# A nanobody against an Actinomycetes DUF3303 domain-containing protein

## The starting design and its footprint

The starting design is a nanobody that sits against a largely helical patch of its target, a DUF3303 domain-containing protein from Actinomycetes. All structures and binding outcomes described here are computational estimates, and none has been measured.

Target sequence: MRVCLKVQIPVEAGNKAIMEGGMPKQLKSAMDELKPEAVYFFPQDGMRSMMFFFDLKNTASIPTLVEPLFEGLNAKVDITPAMNFDDLMSGMKTLQNHR

Starting nanobody: QVQLVESGGGPVEAGGSLRLSCAASGRTDDNFAMAWFRQAPGKEREFLSVLWWSSGSTSIADSVKGRFTMSRDPAKITVYLQMNGLKPEDTAVYYCAAVRFDSDGYYSDLLFEPDWGQGTQVTVSS

Predicted structure:
Amino acid sequence: MRVCLKVQIPVEAGNKAIMEGGMPKQLKSAMDELKPEAVYFFPQDGMRSMMFFFDLKNTASIPTLVEPLFEGLNAKVDITPAMNFDDLMSGMKTLQNHR
Amino acid sequence: QVQLVESGGGPVEAGGSLRLSCAASGRTDDNFAMAWFRQAPGKEREFLSVLWWSSGSTSIADSVKGRFTMSRDPAKITVYLQMNGLKPEDTAVYYCAAVRFDSDGYYSDLLFEPDWGQGTQVTVSS
Repeated sequence: MRVCLKVQIPVEAGNKAIMEGGMPKQLKSAMDELKPEAVYFFPQDGMRSMMFFFDLKNTASIPTLVEPLFEGLNAKVDITPAMNFDDLMSGMKTLQNHR
Repeated sequence: QVQLVESGGGPVEAGGSLRLSCAASGRTDDNFAMAWFRQAPGKEREFLSVLWWSSGSTSIADSVKGRFTMSRDPAKITVYLQMNGLKPEDTAVYYCAAVRFDSDGYYSDLLFEPDWGQGTQVTVSS
């Protein structure tokens, strides 16, 4: 299932991670493990923020994915189902068939 | 490679003040940051402050905000940690760290390889 993982890192935790060499390593591991179709980085809500769009194959993988972000970066984490344009069009066809 | 030498640690009475210094050598451009950490016996290393050299901007950890300040000497590659209102809980080895940033804009291996000083002991007696 396509999802958006949004991660926001508080300024102090992010500064610490940069100076310890931790944040880029955790980010690199996420890129390698998730193999996301898209990744975006932006400042938001006064925090270093990022979005990973990827295929979540099993919800049982969520704790392994998010707990290091909570514990290591004190991060705010959101996971949301996402549709690309094809997903939306397919869903609209299914909706028509149900009503 | 940046070599870091901390100084200014030592014994101090509770309520007292100390100023730590960290001198960097091995000359770099101004695209780097320097930071102070501390580690008390049996505890994890604690981040205290960072200074971004190109702008001179600083950030102080909430746990020591109002008591500790970080500054630099622009004529030297030297940063300071001014510690006021010291408490026995501030007893630790204080470390200086430096990280160089890659101009390529990637999160490169240089961000994973900070240079560390050897530390200076601060001991606060009650």

Numbering is sequential along each chain, with no antibody scheme applied. Residues from V11 to K25 are the target's, and higher numbers are the binder's unless marked.

Target M19 is surrounded by A33 and A35 of CDR1, framework F37, V50 of CDR2 and V99 of CDR3. V50 also meets N15, while W52 and F101 cover I18, and L111 rests on P24. Target E20 contacts F37 and P114 and forms a salt bridge with R45. F47 lies against E12 and K16. D62 has a backbone hydrogen bond to E12, although their like charges sit close together.

Each mutant is built on, and compared with, the best design so far, called the working design.

## The loops around M19 and I18

The first mutant combines A to L at position 33, A to V at position 97 and F to Y at position 101, and is predicted to weaken binding greatly. No reliable complex emerges. Both alanines lay beside target M19, A97 only marginally, so crowding is plausible, though the hydroxyl added near I18 could also matter.

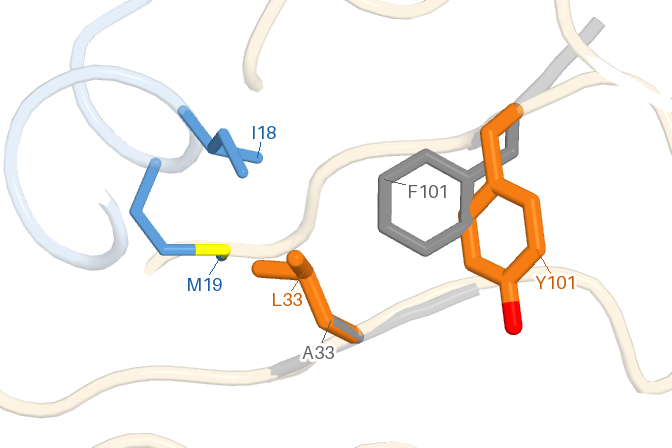
F to Y at position 101 and A to L at position 33, overlaid on the earlier pose near I18 and M19, with old side chains gray, new ones orange and target residues blue. Only one of the repeated predictions is pictured each time, with dashes for its possible hydrogen bonds; the text follows the consensus of the predictions, so the two can differ.

With A to T at position 33, W to Y at position 52 and L to I at position 111, the design is far inferior by the score. These conservative-looking mutations alter the contacts with target M19, I18 and P24 at once. The mutant cannot be placed confidently, leaving the cause unresolved.

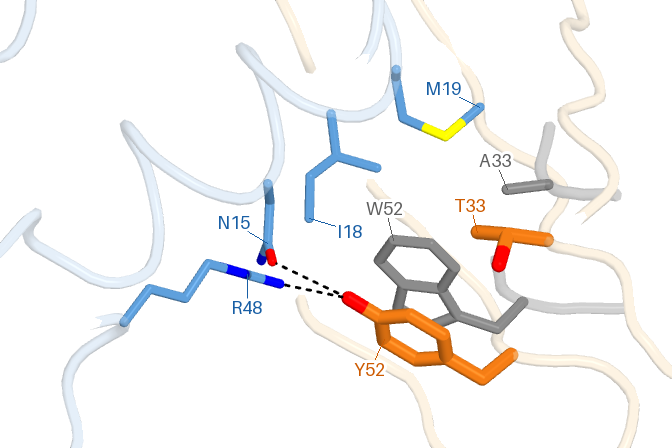
W to Y at position 52 and A to T at position 33, with target N15, I18, M19 and R48.

Three CDR3 mutations, A to F at position 97, V to W at position 99 and P to H at position 114, are expected to hurt severely. Rings of considerable bulk replace compact residues beside target M19 and E20. They may not fit, but the modelled complex is too uncertain to show this.

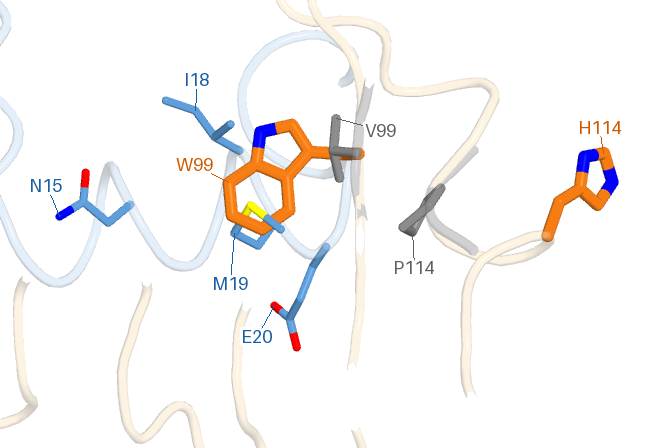
V to W at position 99 and P to H at position 114, overlaid on the earlier pose near target N15, I18, M19 and E20.

## CDR3 and the G21–G22 loop

Pairing A to G at position 33 with F to D at position 112 is predicted to impair binding sharply. The first removes a methyl group from against target M19, and the second puts a charge where a ring grazed G21 and G22. Without a dependable pose, their effects cannot be separated.

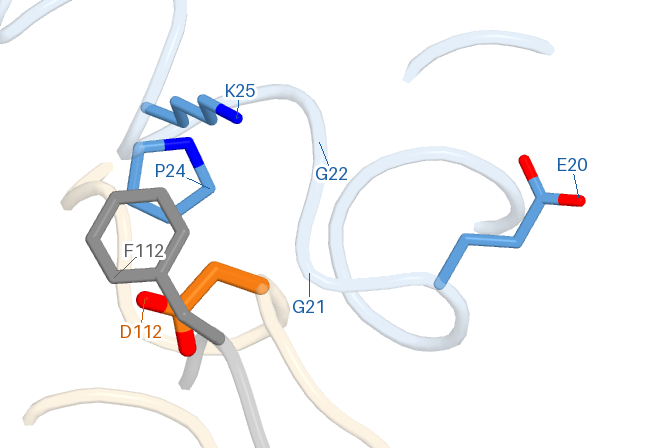
F to D at position 112, overlaid on the earlier pose near target E20, G21, G22, P24 and K25.

A to P at position 97 with Y to H at position 107 leaves predicted binding about the same. Proline brushes target M19 as alanine did, and neither residue at 107 holds a steady contact. The R45 salt bridge to E20 disappears without an evident net cost. The mutations are not retained.

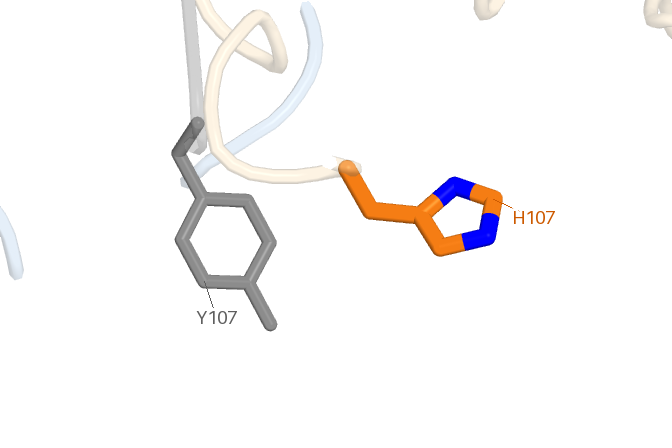
Y to H at position 107, with the old binder overlaid on the new pose and no target residue close enough to draw.

The mutant with A to D at position 97, V to L at position 99 and F to Y at position 112 is expected to be a weaker binder. Its placement is uncertain. A carboxylate and a longer side chain beside the nonpolar target M19 are both possible liabilities, and the effect of tyrosine near the glycine loop is unknown.

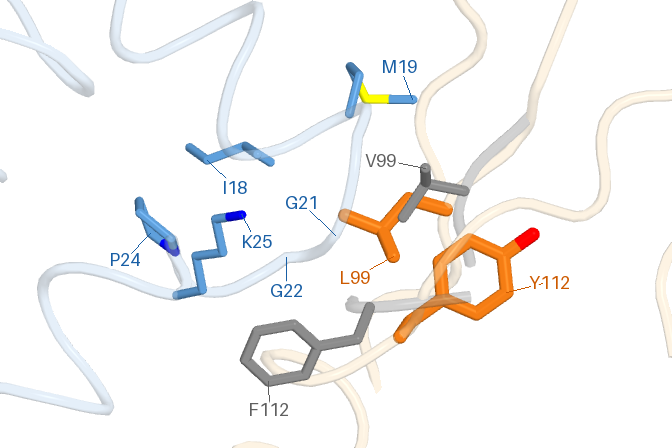
V to L at position 99 and F to Y at position 112, with target I18, M19, G21, G22, P24 and K25.

## The two flanks of the interface

S to F at position 59, together with P to V at position 114, is predicted to strengthen binding. In CDR2, a serine that scarcely reached target N15 gives way to a ring lying against V11 and E12, plausibly burying more nonpolar surface. V114 keeps the contact with E20. Elsewhere in CDR3, F112 gains I18, and L110 meets M23 and forms a backbone-to-backbone hydrogen bond with it. Either flank could supply the gain, and this mutant becomes the working design.

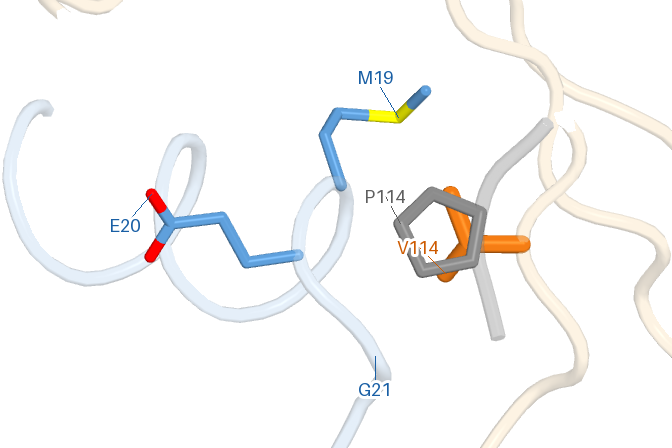
P to V at position 114, with target M19, E20 and G21.

Adding V to N at position 99, D to V at position 102 and F to D at position 112 gives a design that is superior by the score. N99 keeps the contact with target M19 and adds a hydrogen bond to the I18 backbone. D112 gives up the ring's contacts with I18, G21 and G22, including a backbone bond to G21, but hydrogen-bonds to the G22 backbone and meets P24. Position 102 has no steady contact either way. L110 shifts from M23 to P24, and V114 leaves E20.

Polar side chains appear to suit the exposed backbone here, although D112 also featured in an earlier mutant that scored poorly, so context seems to matter. All three mutations are carried forward.

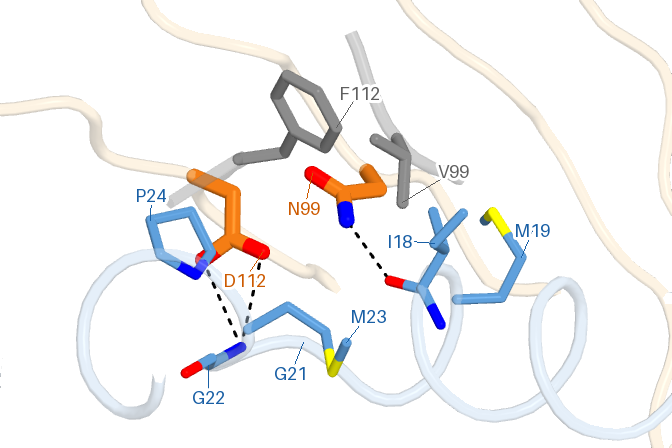
F to D at position 112 and V to N at position 99, with target I18, M19, G21, G22, M23 and P24.

F to Q at position 59, A to M at position 97 and D to R at position 112 are together expected to hurt badly. No trustworthy pose results. The mutant removes the ring from target V11 and E12, adds bulk near M19 and reverses the charge of the group bonded to G22, and any of these could be responsible.

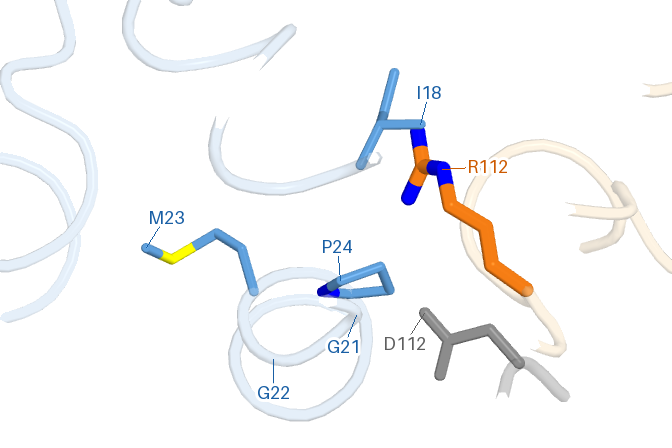
D to R at position 112, with target I18, G21, G22, M23 and P24.

## The central pocket and the CDR3 rim

The combination of V to I at position 50, A to S at position 97 and D to E at position 109 is inferior by the score. I50 still contacts target N15 and M19, S97 gains a hydrogen bond to the M19 backbone, and position 109 still lacks a steady partner. W116 gains E20, while W52 moves from I18 to N15. Losing cover over I18 may outweigh the new bond, but the contacts give no clear explanation.

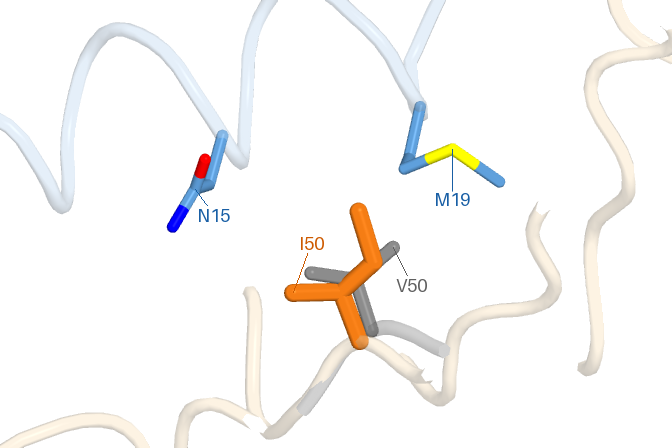
V to I at position 50, with target N15 and M19.

F to L at position 101, L to G at position 110 and L to P at position 111 are predicted to weaken binding. L101 loses target I18, G110 leaves P24 and only skims G21, and P111 trades a faint P24 contact for G21. Y107 reaches P24, but D112 loses both P24 and its bond to G22. The reshaped loop probably gives up more than it recovers.

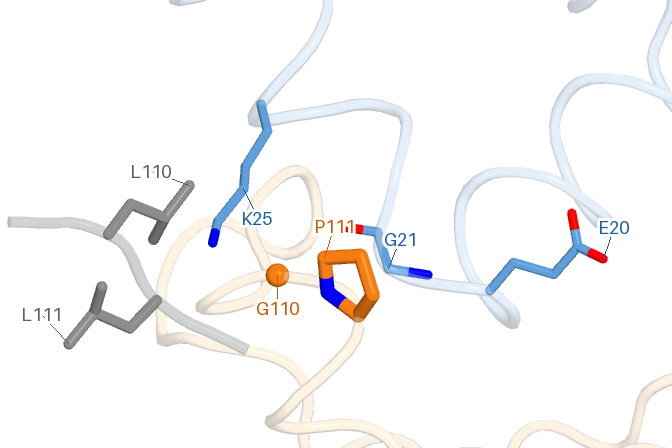
L to P at position 111 and L to G at position 110, with the old binder overlaid on the new pose near target E20, G21 and K25.

N to L at position 99 with L to G at position 110 is expected to yield a much weaker binder. The complex is not modelled reliably. Leucine cannot make the asparagine's hydrogen bond to target I18, and glycine has no side chain to lay against P24, so either loss may contribute.

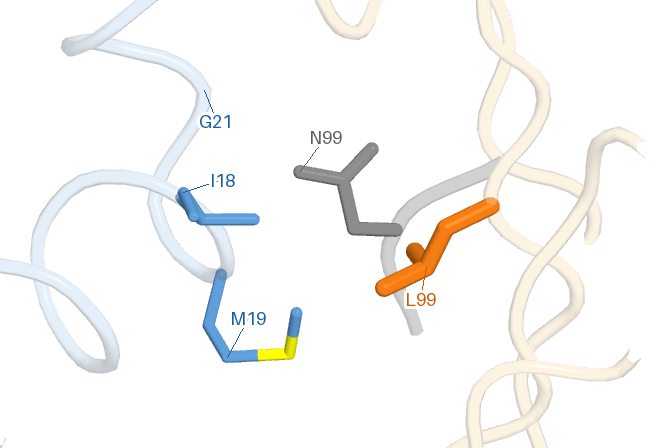
N to L at position 99, with target I18, M19 and G21.

## CDR1 and its neighbours

D to S at position 30, A to G at position 33 and Y to N at position 107 are predicted to improve binding. Positions 30 and 107 make no steady contact before or after. G33 touches target M19 only lightly, while W52 gains N15 and M19, and F32 replaces F101 on I18. L110 loses P24.

Removing the methyl group may let the aromatic residues settle around the helix. However, glycine is not tested alone, and it accompanied a large predicted loss in the starting design. This mutant becomes the working design.

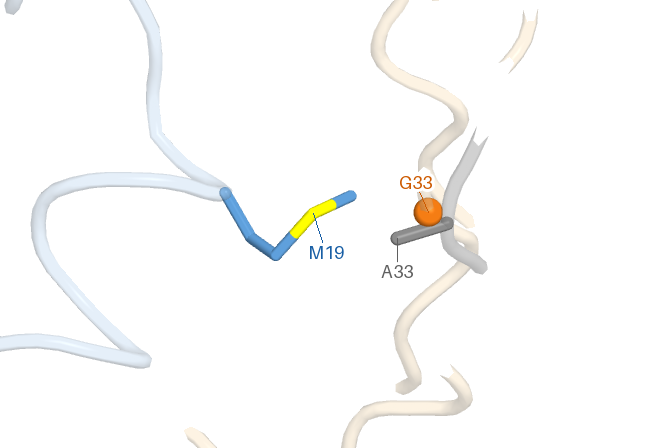
A to G at position 33, with target M19.

G to L at position 33, V to T at position 50 and L to I at position 111 make the design far inferior by the score. L33 presses against target M19, but the more polar T50 retains only faint contact with N15 and M19. I111 stays marginal at P24. F32 loses I18 and W52 loses N15 and I18, while F101 gains I18 and P24. The leucine may displace its aromatic neighbours, with threonine possibly adding to the cost.

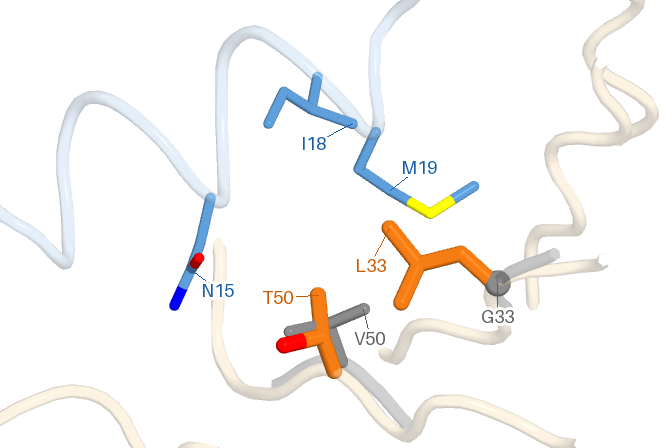
V to T at position 50 and G to L at position 33, with target N15, I18 and M19.

G to R at position 33, M to P at position 34 and A to G at position 35 are predicted to impair binding heavily. All three positions bordered target M19, with A35 making the firmest contact. No credible pose remains. A bulky charge, a backbone-constraining proline and a lost methyl group could each disturb this wall of the pocket.

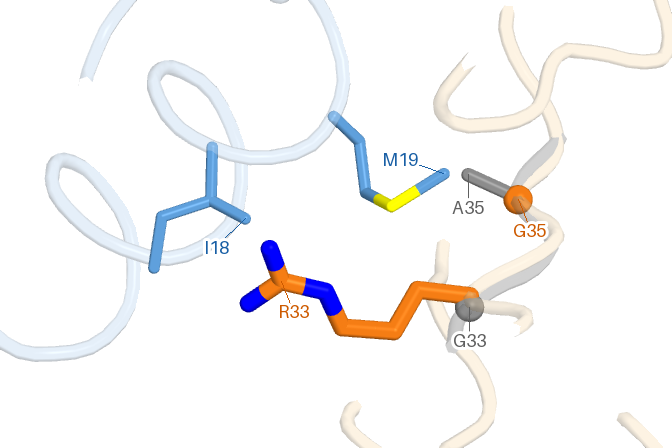
A to G at position 35 and G to R at position 33, overlaid on the earlier pose near target I18 and M19.

A mutant carrying G to S at position 33, N to L at position 99 and D to E at position 104 is expected to be a far weaker binder. Its pose is unresolved. D104 had no steady contact, so suspicion falls on the added side chain near target M19 and the removal of the amide bonded to I18.

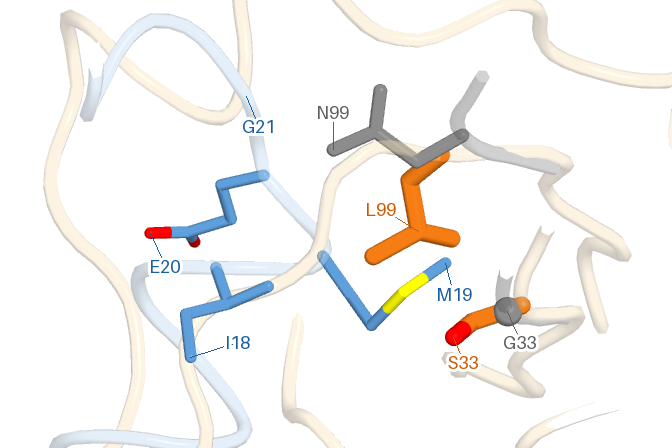
N to L at position 99 and G to S at position 33, overlaid on the earlier pose near target I18, M19, E20 and G21.

G to T at position 33 with L to Y at position 111 is expected to hurt. T33 contacts target M19 more fully, and Y111 only grazes P24, which F101 now reaches. F32 loses I18, and W52 loses I18 and M19. As with leucine, filling position 33 seems to come at the expense of the aromatic contacts.

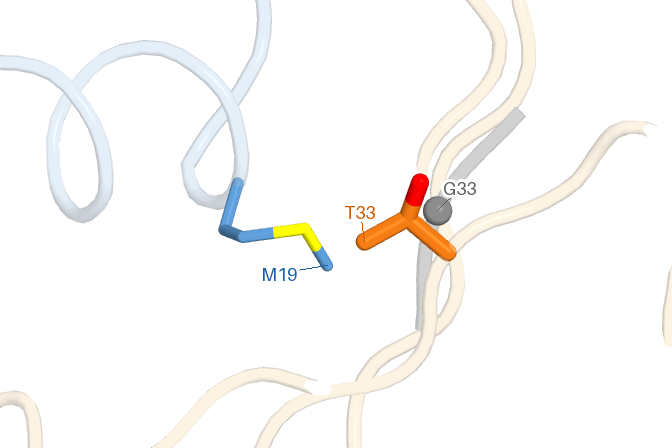
G to T at position 33, with target M19.

## Position 59 and the V11–E12 patch

Two reversions, G to A at position 33 and F to S at position 59, are predicted to weaken binding substantially. A33 regains target M19 and F101 returns to I18, but F32 loses I18 and W52 loses N15 and M19. S59 leaves V11 and E12 uncovered and just brushes N15. The result supports the G33 and F59 pair without dividing the credit.

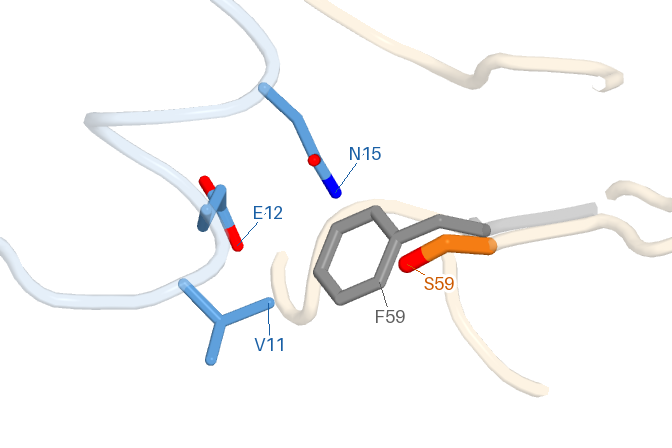
F to S at position 59, with target V11, E12 and N15.

With A to V at position 35, F to Y at position 59 and V to S at position 114, the design is markedly inferior by the score. The model offers no secure placement. Valine may crowd target M19, tyrosine adds a hydroxyl near V11 and E12, and serine reduces the nonpolar surface against G21. No single mutation can be blamed.

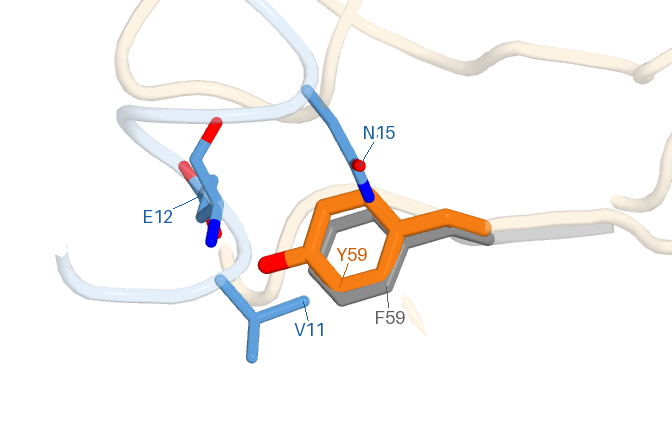
F to Y at position 59, overlaid on the earlier pose near target V11, E12 and N15.

## The interface as a whole

The best design is the mutant that introduced S30, G33 and N107, which also inherits F59, N99, V102, D112 and V114. It is far superior to the start by the score, and its interface is predicted with confidence.

Final nanobody: QVQLVESGGGPVEAGGSLRLSCAASGRTDSNFGMAWFRQAPGKEREFLSVLWWSSGSTFIADSVKGRFTMSRDPAKITVYLQMNGLKPEDTAVYYCAANRFVSDGYNSDLLDEVDWGQGTQVTVSS

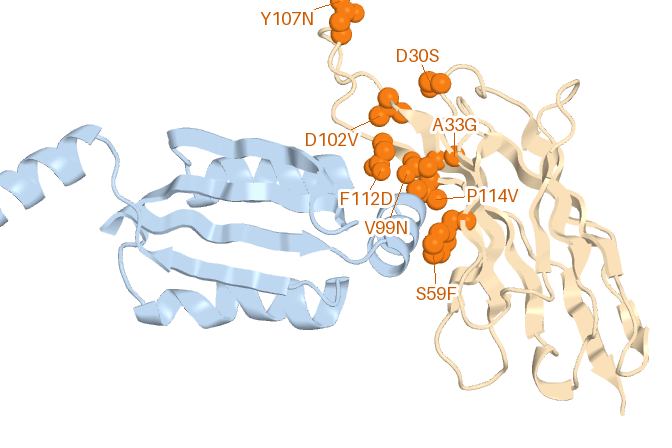
The whole final complex, with the target pale blue, the binder pale orange and side chains that differ from the start as orange spheres.

Because mutations always came in groups, the preferences at individual positions are inferences. The predictions favor a snug, mostly nonpolar pocket for target M19, built from compact A35 and V50 and aromatic F37 and W52. Glycine at 33 appears to leave room for F32 and W52 to cover I18, at least in the final background. Along the helix, the predictions favor phenylalanine at 59 over V11 and E12, beside F47, with R45 pairing with E20.

In CDR3, they favor short polar side chains that reach the target's backbone: asparagine at 99 for I18 and aspartate at 112 for G22, with V114 against G21. They disfavor bulky side chains at 33 and 97, leucine at 99, and combinations that remove the ring at 59 or pull W52 and D112 from their partners.